Design review: a minibinder against an HU family DNA-binding protein

The target is an HU family DNA-binding protein from Pseudomonas; the sequence shown may be one domain of it.

Target sequence: MNKAQLIEQVAARAELSQAMAKKAVDAFIDGIKASLSTHTPVALVGFGRFETARRPARVGRDPRSGKPLKIPAAMTVKFRAGKAPKDAVRLNGEADAKTKPRK

Starting design, a minibinder of 87 residues: SRPKRKIKEIIRLLKKLLKSKKFSKEQKEMIRELIKEIEKNGKNPFVVFAQVLYLLLMLIFLSPKSRKVSRKALKKVVNLFEKFKSQ

The structures and outcomes below are all computed, not measured: they are what a structure prediction model expects, and real binding may differ.

1. The first mutant carried K to G at position 16, in helix 1 of the binder. By the score it was level with the starting design, which stayed the best design so far. K16 had no steady contact with the target, and neither did G16. A few contacts shifted elsewhere: M30 and E33 of the binder picked up the target's V45, while R71 lost a hydrogen bond to the backbone of the target's A14. The even result probably reflects how little this position has to do with the target.

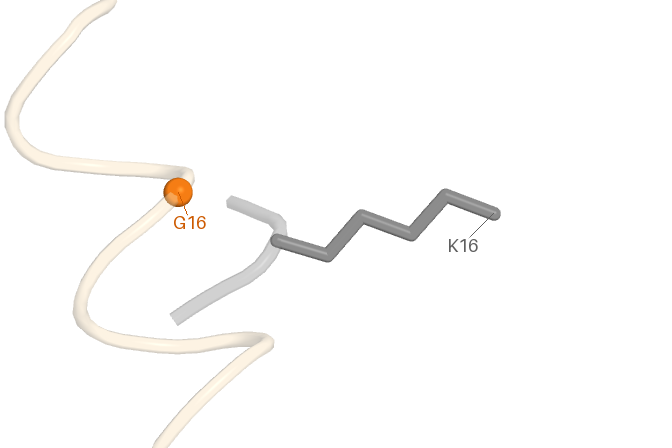
K to G at position 16, with the old side chain in gray and the new one in orange; no target residue is close enough to be drawn. The close-ups each come from a single predicted structure, whose polar contacts are dashed; the text counts only contacts that most of the models share.

2. The next mutant had F to Y at position 46, at the interface in helix 3. The model again saw no real difference, and the starting design was kept. F46 lay against G31, A34 and S35 of the target; Y46 still packed on G31 and A34 but no longer on S35. Tyrosine keeps the aromatic ring and adds a hydroxyl, so most of the packing could survive, which may be why computed binding hardly moved.

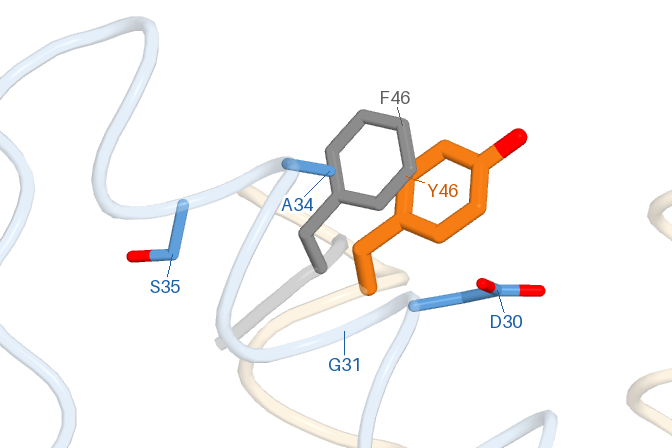
F to Y at position 46, shown with D30, G31, A34 and S35 of the target.

3. In this mutant the replacement was L to I at position 53, also in helix 3. It was far superior by the score and became the best design so far. L53 had packed on the target's A27 and F28, whereas I53 packed on A24. Binder residues M30, E33 and L34 all gained contact with V45 of the target. The contacts do not account for the size of the gain: the new side chain touches fewer residues than the old, and M30 and E33 had made the same move in the first mutant without any benefit.

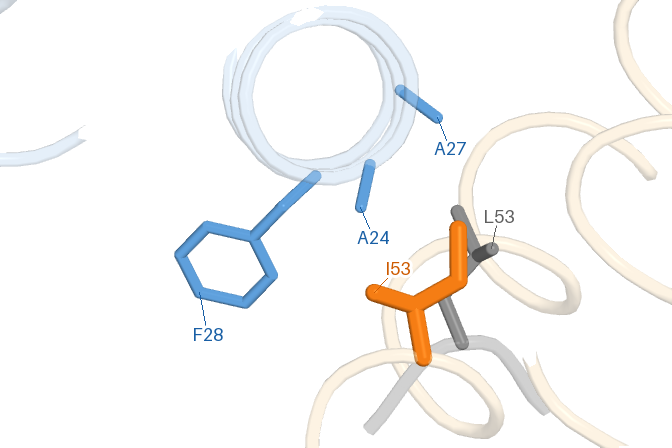
L to I at position 53, shown with A24, A27 and F28 of the target.

4. Built on the I53 design, this mutant had R to L at position 71, in helix 4. Computed binding went down sharply, and the I53 design remained the best. R71 had formed a salt bridge with the target's E15, a hydrogen bond to the backbone of A14, and packing against E15 and L16. The model could not place L71 with any certainty. Leucine has no charge and cannot form a hydrogen bond through its side chain, so the loss of those polar contacts is a likely reason for the drop.

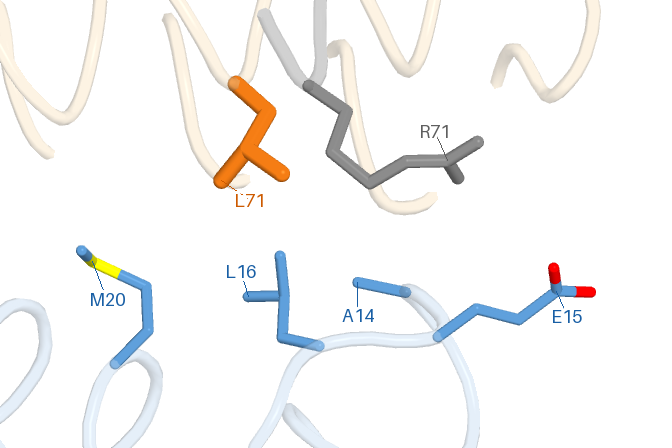
R to L at position 71, shown with A14, E15, L16 and M20 of the target.

5. Two replacements came together here, F to Y at position 46 and F to Y at position 61, both in helix 3. The pair was less likely to bind, by the model, and was not carried forward. Position 46 kept its packing on the target's A34. At position 61, phenylalanine had packed on V10, R13 and A14, and tyrosine kept only R13. That lost packing may have contributed, but the pair cannot show which replacement was responsible. F46Y had cost nothing alone, though that was in the starting design, before I53 was in place.

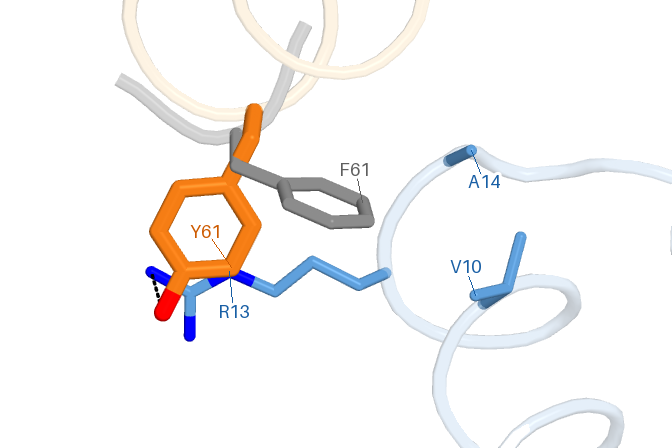
F to Y at position 61, from the double mutant, shown with V10, R13 and A14 of the target.

6. Position 61 was changed again, this time from F to D. The mutant was inferior by the score, and the I53 design stayed in place. Aspartate formed a salt bridge with the target's R13, but the packing on V10 and A14 was gone. F46 regained G31 and I53 gained A27, without rescuing the result. The new charge pair apparently did not repay the loss of a large hydrophobic side chain beside V10 and A14.

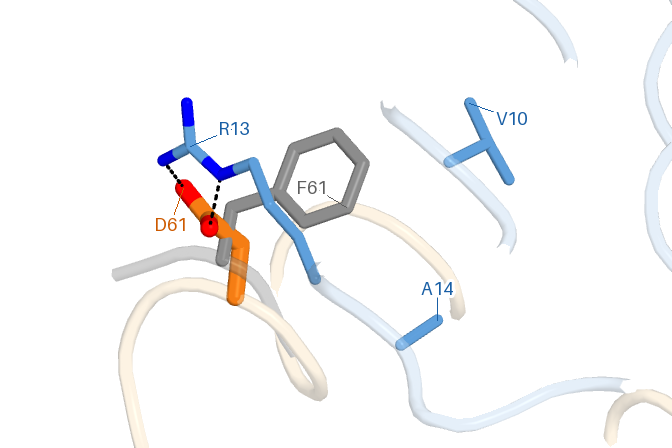
F to D at position 61, shown with V10, R13 and A14 of the target.

7. This mutant combined A to I at position 50, in helix 3, with F to Q at position 81, in helix 4. Computed binding fell a long way, and the best design so far was unchanged. A50 had packed on F28 and G31 of the target, and F81 on A27. Neither new side chain could be placed with confidence. Isoleucine may be too bulky for the space alanine filled, and glutamine gives up an aromatic ring, but the two effects cannot be separated.

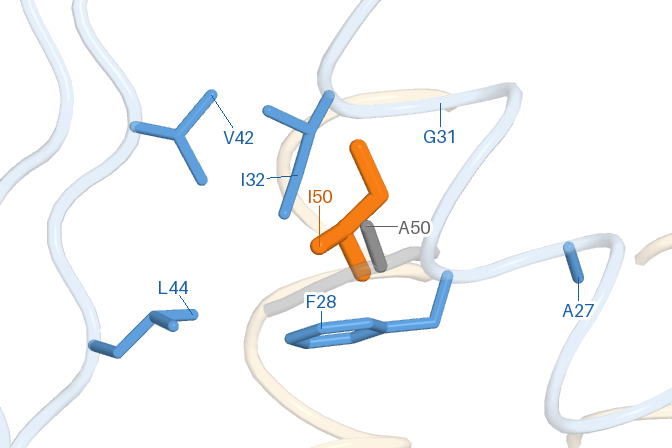
A to I at position 50, from the double mutant, shown with A27, F28, G31, I32, V42 and L44 of the target.

8. Here the replacement was L to M at position 74, in helix 4. The mutant was far less likely to bind, by the model, and was set aside. L74 had only a light contact with the target's L16, and M74 an equally light one with A24. Elsewhere, R71 lost its hydrogen bond to the backbone of A14, and L34 lost V45. These changes look too modest to explain so large a fall, and the contacts leave the cause open.

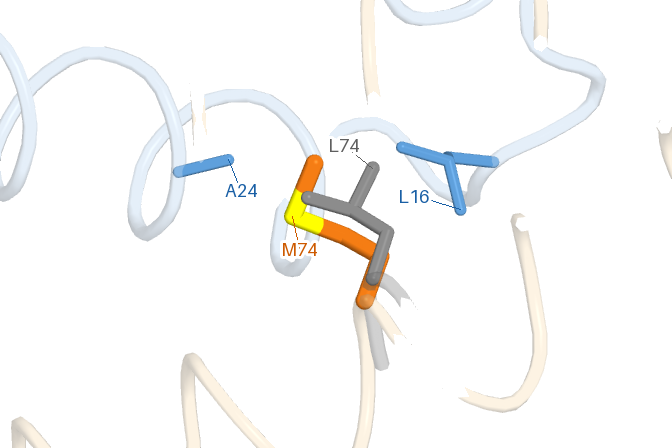
L to M at position 74, shown with L16 and A24 of the target.

9. Two replacements were made in this mutant: N to Y at position 41, in helix 2, and M to I at position 58, in helix 3. It was much inferior by the score, and the I53 design was retained. Position 41 had no steady contact with the target before or after. M58 had packed on the target's G46, and I58 did not. M30, E33 and L34 also came away from V45. Isoleucine's shorter side chain may not reach G46, but the pair leaves the blame undivided.

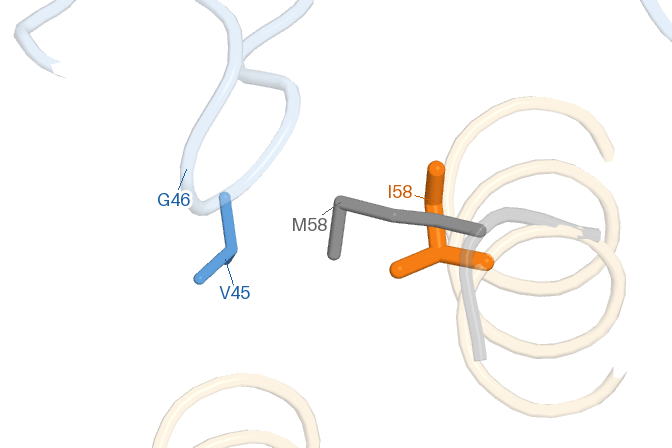
M to I at position 58, from the double mutant, shown with V45 and G46 of the target.

10. F to N at position 61 was the single replacement in this mutant. Computed binding went down, and the best design so far did not change. N61 made a hydrogen bond to the target's R13 in place of the packing on V10, R13 and A14, and R71 lost its bond to the backbone of A14. As with aspartate, a polar contact with R13 seems a poor substitute for the hydrophobic surface of phenylalanine.

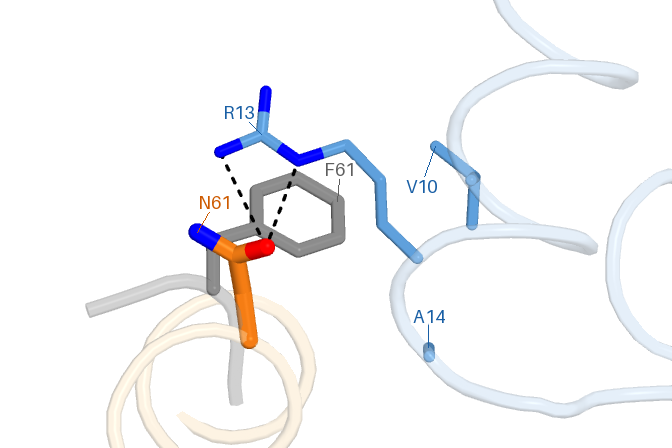
F to N at position 61, shown with V10, R13 and A14 of the target.

11. The same position then took F to Y on its own. This mutant ranked alongside the I53 design, which was kept. Y61 still packed on the target's R13 but lost V10 and A14, exactly as it had in the double mutant. Since aspartate and asparagine both did worse here, the ring that tyrosine shares with phenylalanine is probably what preserved the result.

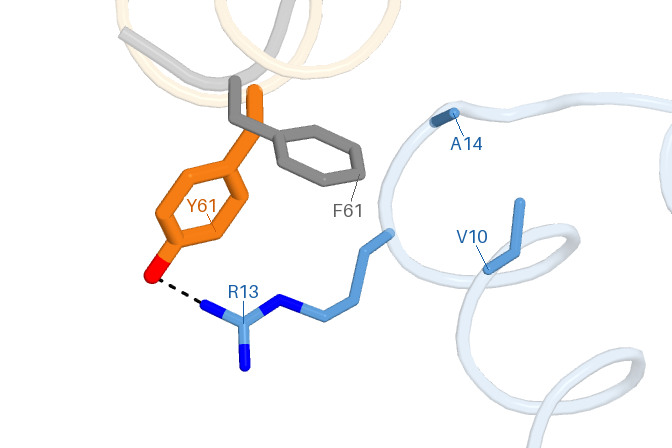
F to Y at position 61, as a single replacement, shown with V10, R13 and A14 of the target.

12. At position 51, in helix 3, Q was replaced by F. The result was a steep fall in computed binding, and the I53 design stood. The side chain of Q51 had made a hydrogen bond to the backbone of the target's A43. F51 packed on V42 and L44 instead, and Y54 gained a hydrogen bond to the backbone of V45, while M30, E33 and L34 lost their contact with V45. Phenylalanine cannot replace glutamine's hydrogen bond, and the added hydrophobic contact evidently did not make up for it.

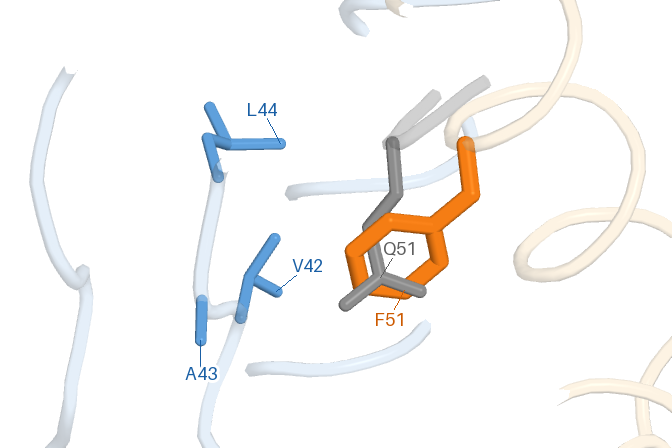
Q to F at position 51, shown with V42, A43 and L44 of the target.

13. This mutant returned to position 71 with R to K. It was far inferior by the score, so arginine was kept. K71 held a hydrogen bond to the backbone of the target's E15 and packed on L16, but the salt bridge with E15 was lost, as was the bond to the backbone of A14. R67 of the binder formed a salt bridge with E15 instead. Positive charge alone therefore seems insufficient at position 71; arginine's larger, multiply bonding head group may be what matters.

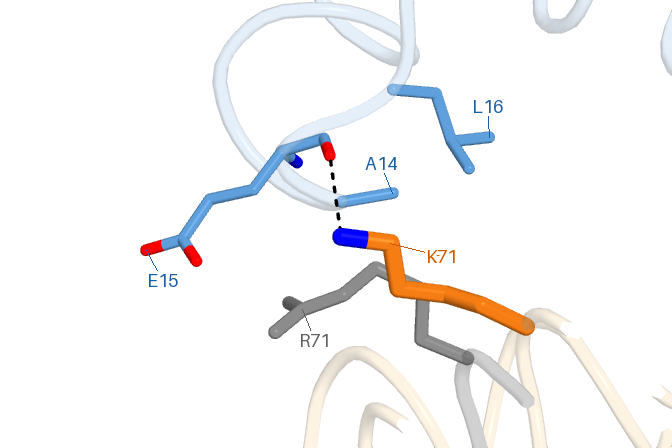
R to K at position 71, shown with A14, E15 and L16 of the target.

14. The replacement here was L to Y at position 13, in helix 1. Computed binding went up, and this mutant, carrying Y13 and I53, became the best design so far. Neither L13 nor Y13 had a steady contact with the target, and no contact changed elsewhere. The interface offers no explanation. An effect within the binder itself is possible, but nothing here demonstrates it.

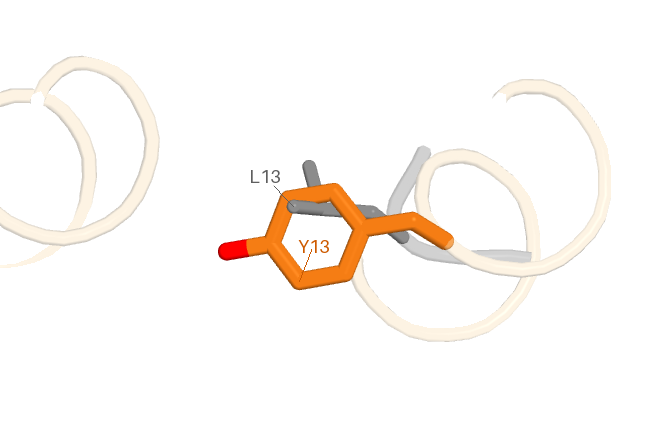
L to Y at position 13; no target residue is close enough to be drawn.

15. On that new background, M was replaced by I at position 30, in helix 2. The model judged this mutant much less likely to bind, and it was dropped. M30 had touched V45 and G46 of the target only lightly, and I30 had no steady contact. E37 lost A43 and V47 lost A34 as well. Isoleucine is shorter than methionine and may fall short of this part of the target, though such a light contact hardly explains the whole drop.

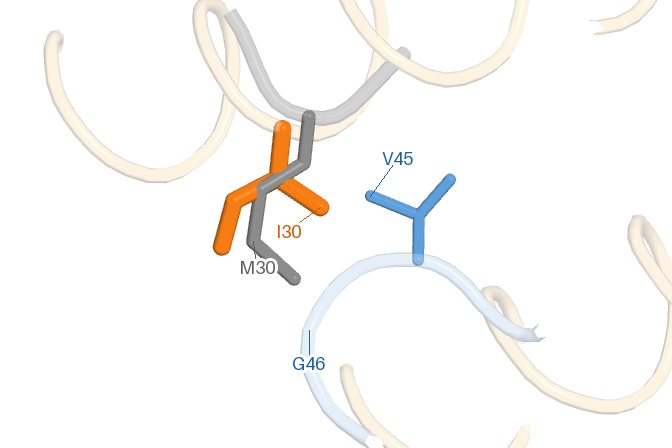
M to I at position 30, shown with V45 and G46 of the target.

16. Next came E to R at position 37, in helix 2. The mutant was inferior by the score, leaving the Y13 and I53 design in front. E37 had packed on A43 of the target, while R37 packed on V45. N44 gained T40, F46 gained G31, and the backbone of V47 formed a hydrogen bond to S35, yet V47 lost its packing on A34 and S35. The target's R49 lies nearby, so a positive charge at position 37 may be unwelcome.

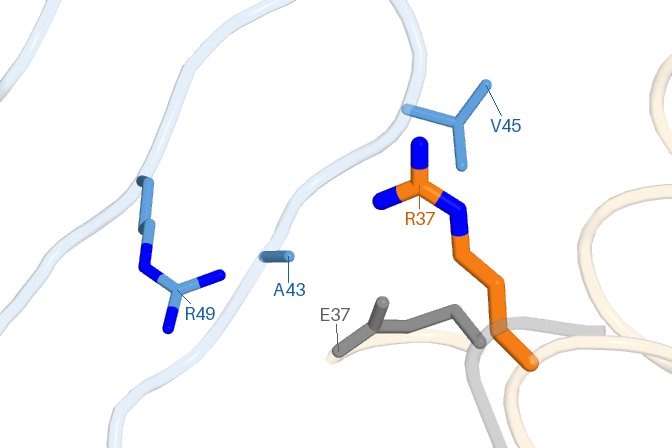
E to R at position 37, shown with A43, V45 and R49 of the target.

17. This mutant paired N to Y at position 41, in helix 2, with I to V at position 53, in helix 3. Computed binding dropped heavily, and the best design so far was again unchanged. Position 41 stayed out of steady contact, and V53 packed on the target's A24 just as I53 had. V47 lost A34. Valine is smaller than isoleucine and might fill the site less well, but the contacts do not show it, and the two replacements were not tested apart.

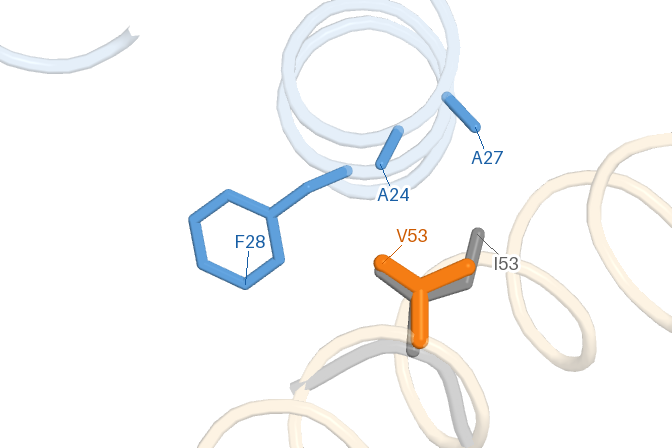
I to V at position 53, from the double mutant, shown with A24, A27 and F28 of the target.

18. Two replacements were combined in this mutant: V to A at position 47, in helix 3, and F to Y at position 81, in helix 4. It was superior by the score and took over as the best design so far. V47 had packed on A34, S35 and V42 of the target; A47 touched its surroundings only lightly. Y81 kept the packing on A27. Meanwhile N44 gained packing on S35 and T40 and a hydrogen bond to T38. The smaller alanine may have given N44 more room, but the gain belongs to the pair.

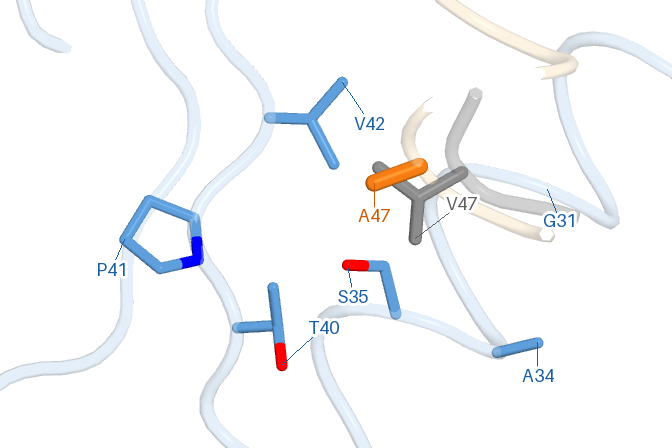
V to A at position 47, from the double mutant, shown with G31, A34, S35, T40, P41 and V42 of the target.

The best design overall is this last one, with Y13, A47, I53 and Y81, and it was far superior to the starting design by the score. The model is confident of its predicted interface.

Final design: SRPKRKIKEIIRYLKKLLKSKKFSKEQKEMIRELIKEIEKNGKNPFAVFAQVIYLLLMLIFLSPKSRKVSRKALKKVVNLYEKFKSQ

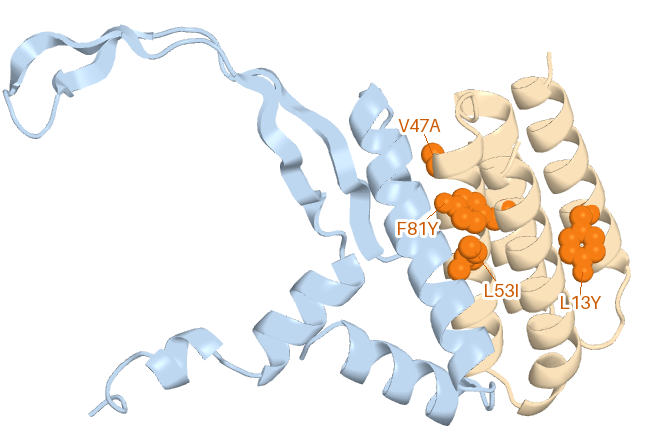
The whole final complex, with the target in pale blue, the binder in pale orange, and the side chains that differ from the starting design as orange spheres.

What the predictions favor for this target is a mostly hydrophobic helical face held by a few specific polar contacts. Arginine at position 71 is the clearest requirement: it meets E15, L16 and the backbone of A14, and both leucine and lysine were far worse. Glutamine at position 51, bonded to the backbone of A43, should also stay, since phenylalanine failed badly there. Position 61 wants an aromatic ring beside R13 and A14; phenylalanine and tyrosine scored alike, while aspartate and asparagine lost ground. Position 46 accepts either ring against G31 and A34, but changing 46 and 61 to tyrosine together is best avoided.

Isoleucine is favored over leucine at position 53, near A24, A27 and F28; valine remains unsettled because it was tried only alongside N41Y. Leucine at 74 and methionine at 30 are worth keeping, even though their contacts do not fully explain why. Glutamate suits position 37 better than arginine, perhaps because of R49 nearby. Alanine at 47 with tyrosine at 81 is a favorable pair whose separate contributions are unknown. Alanine at 50, against F28 and G31, is the safer choice, though isoleucine was tested there only together with the loss of the ring at 81.

Away from the target, position 16 tolerated glycine, and tyrosine at 13 helped for reasons the contacts do not reveal. The salt bridges from R67 to E15 and from K85 to D30 appear in the final model, but neither binder residue was varied, so their importance is untested. The broader caution is that a new contact is not a gain in itself: several mutants gained contacts and still scored worse.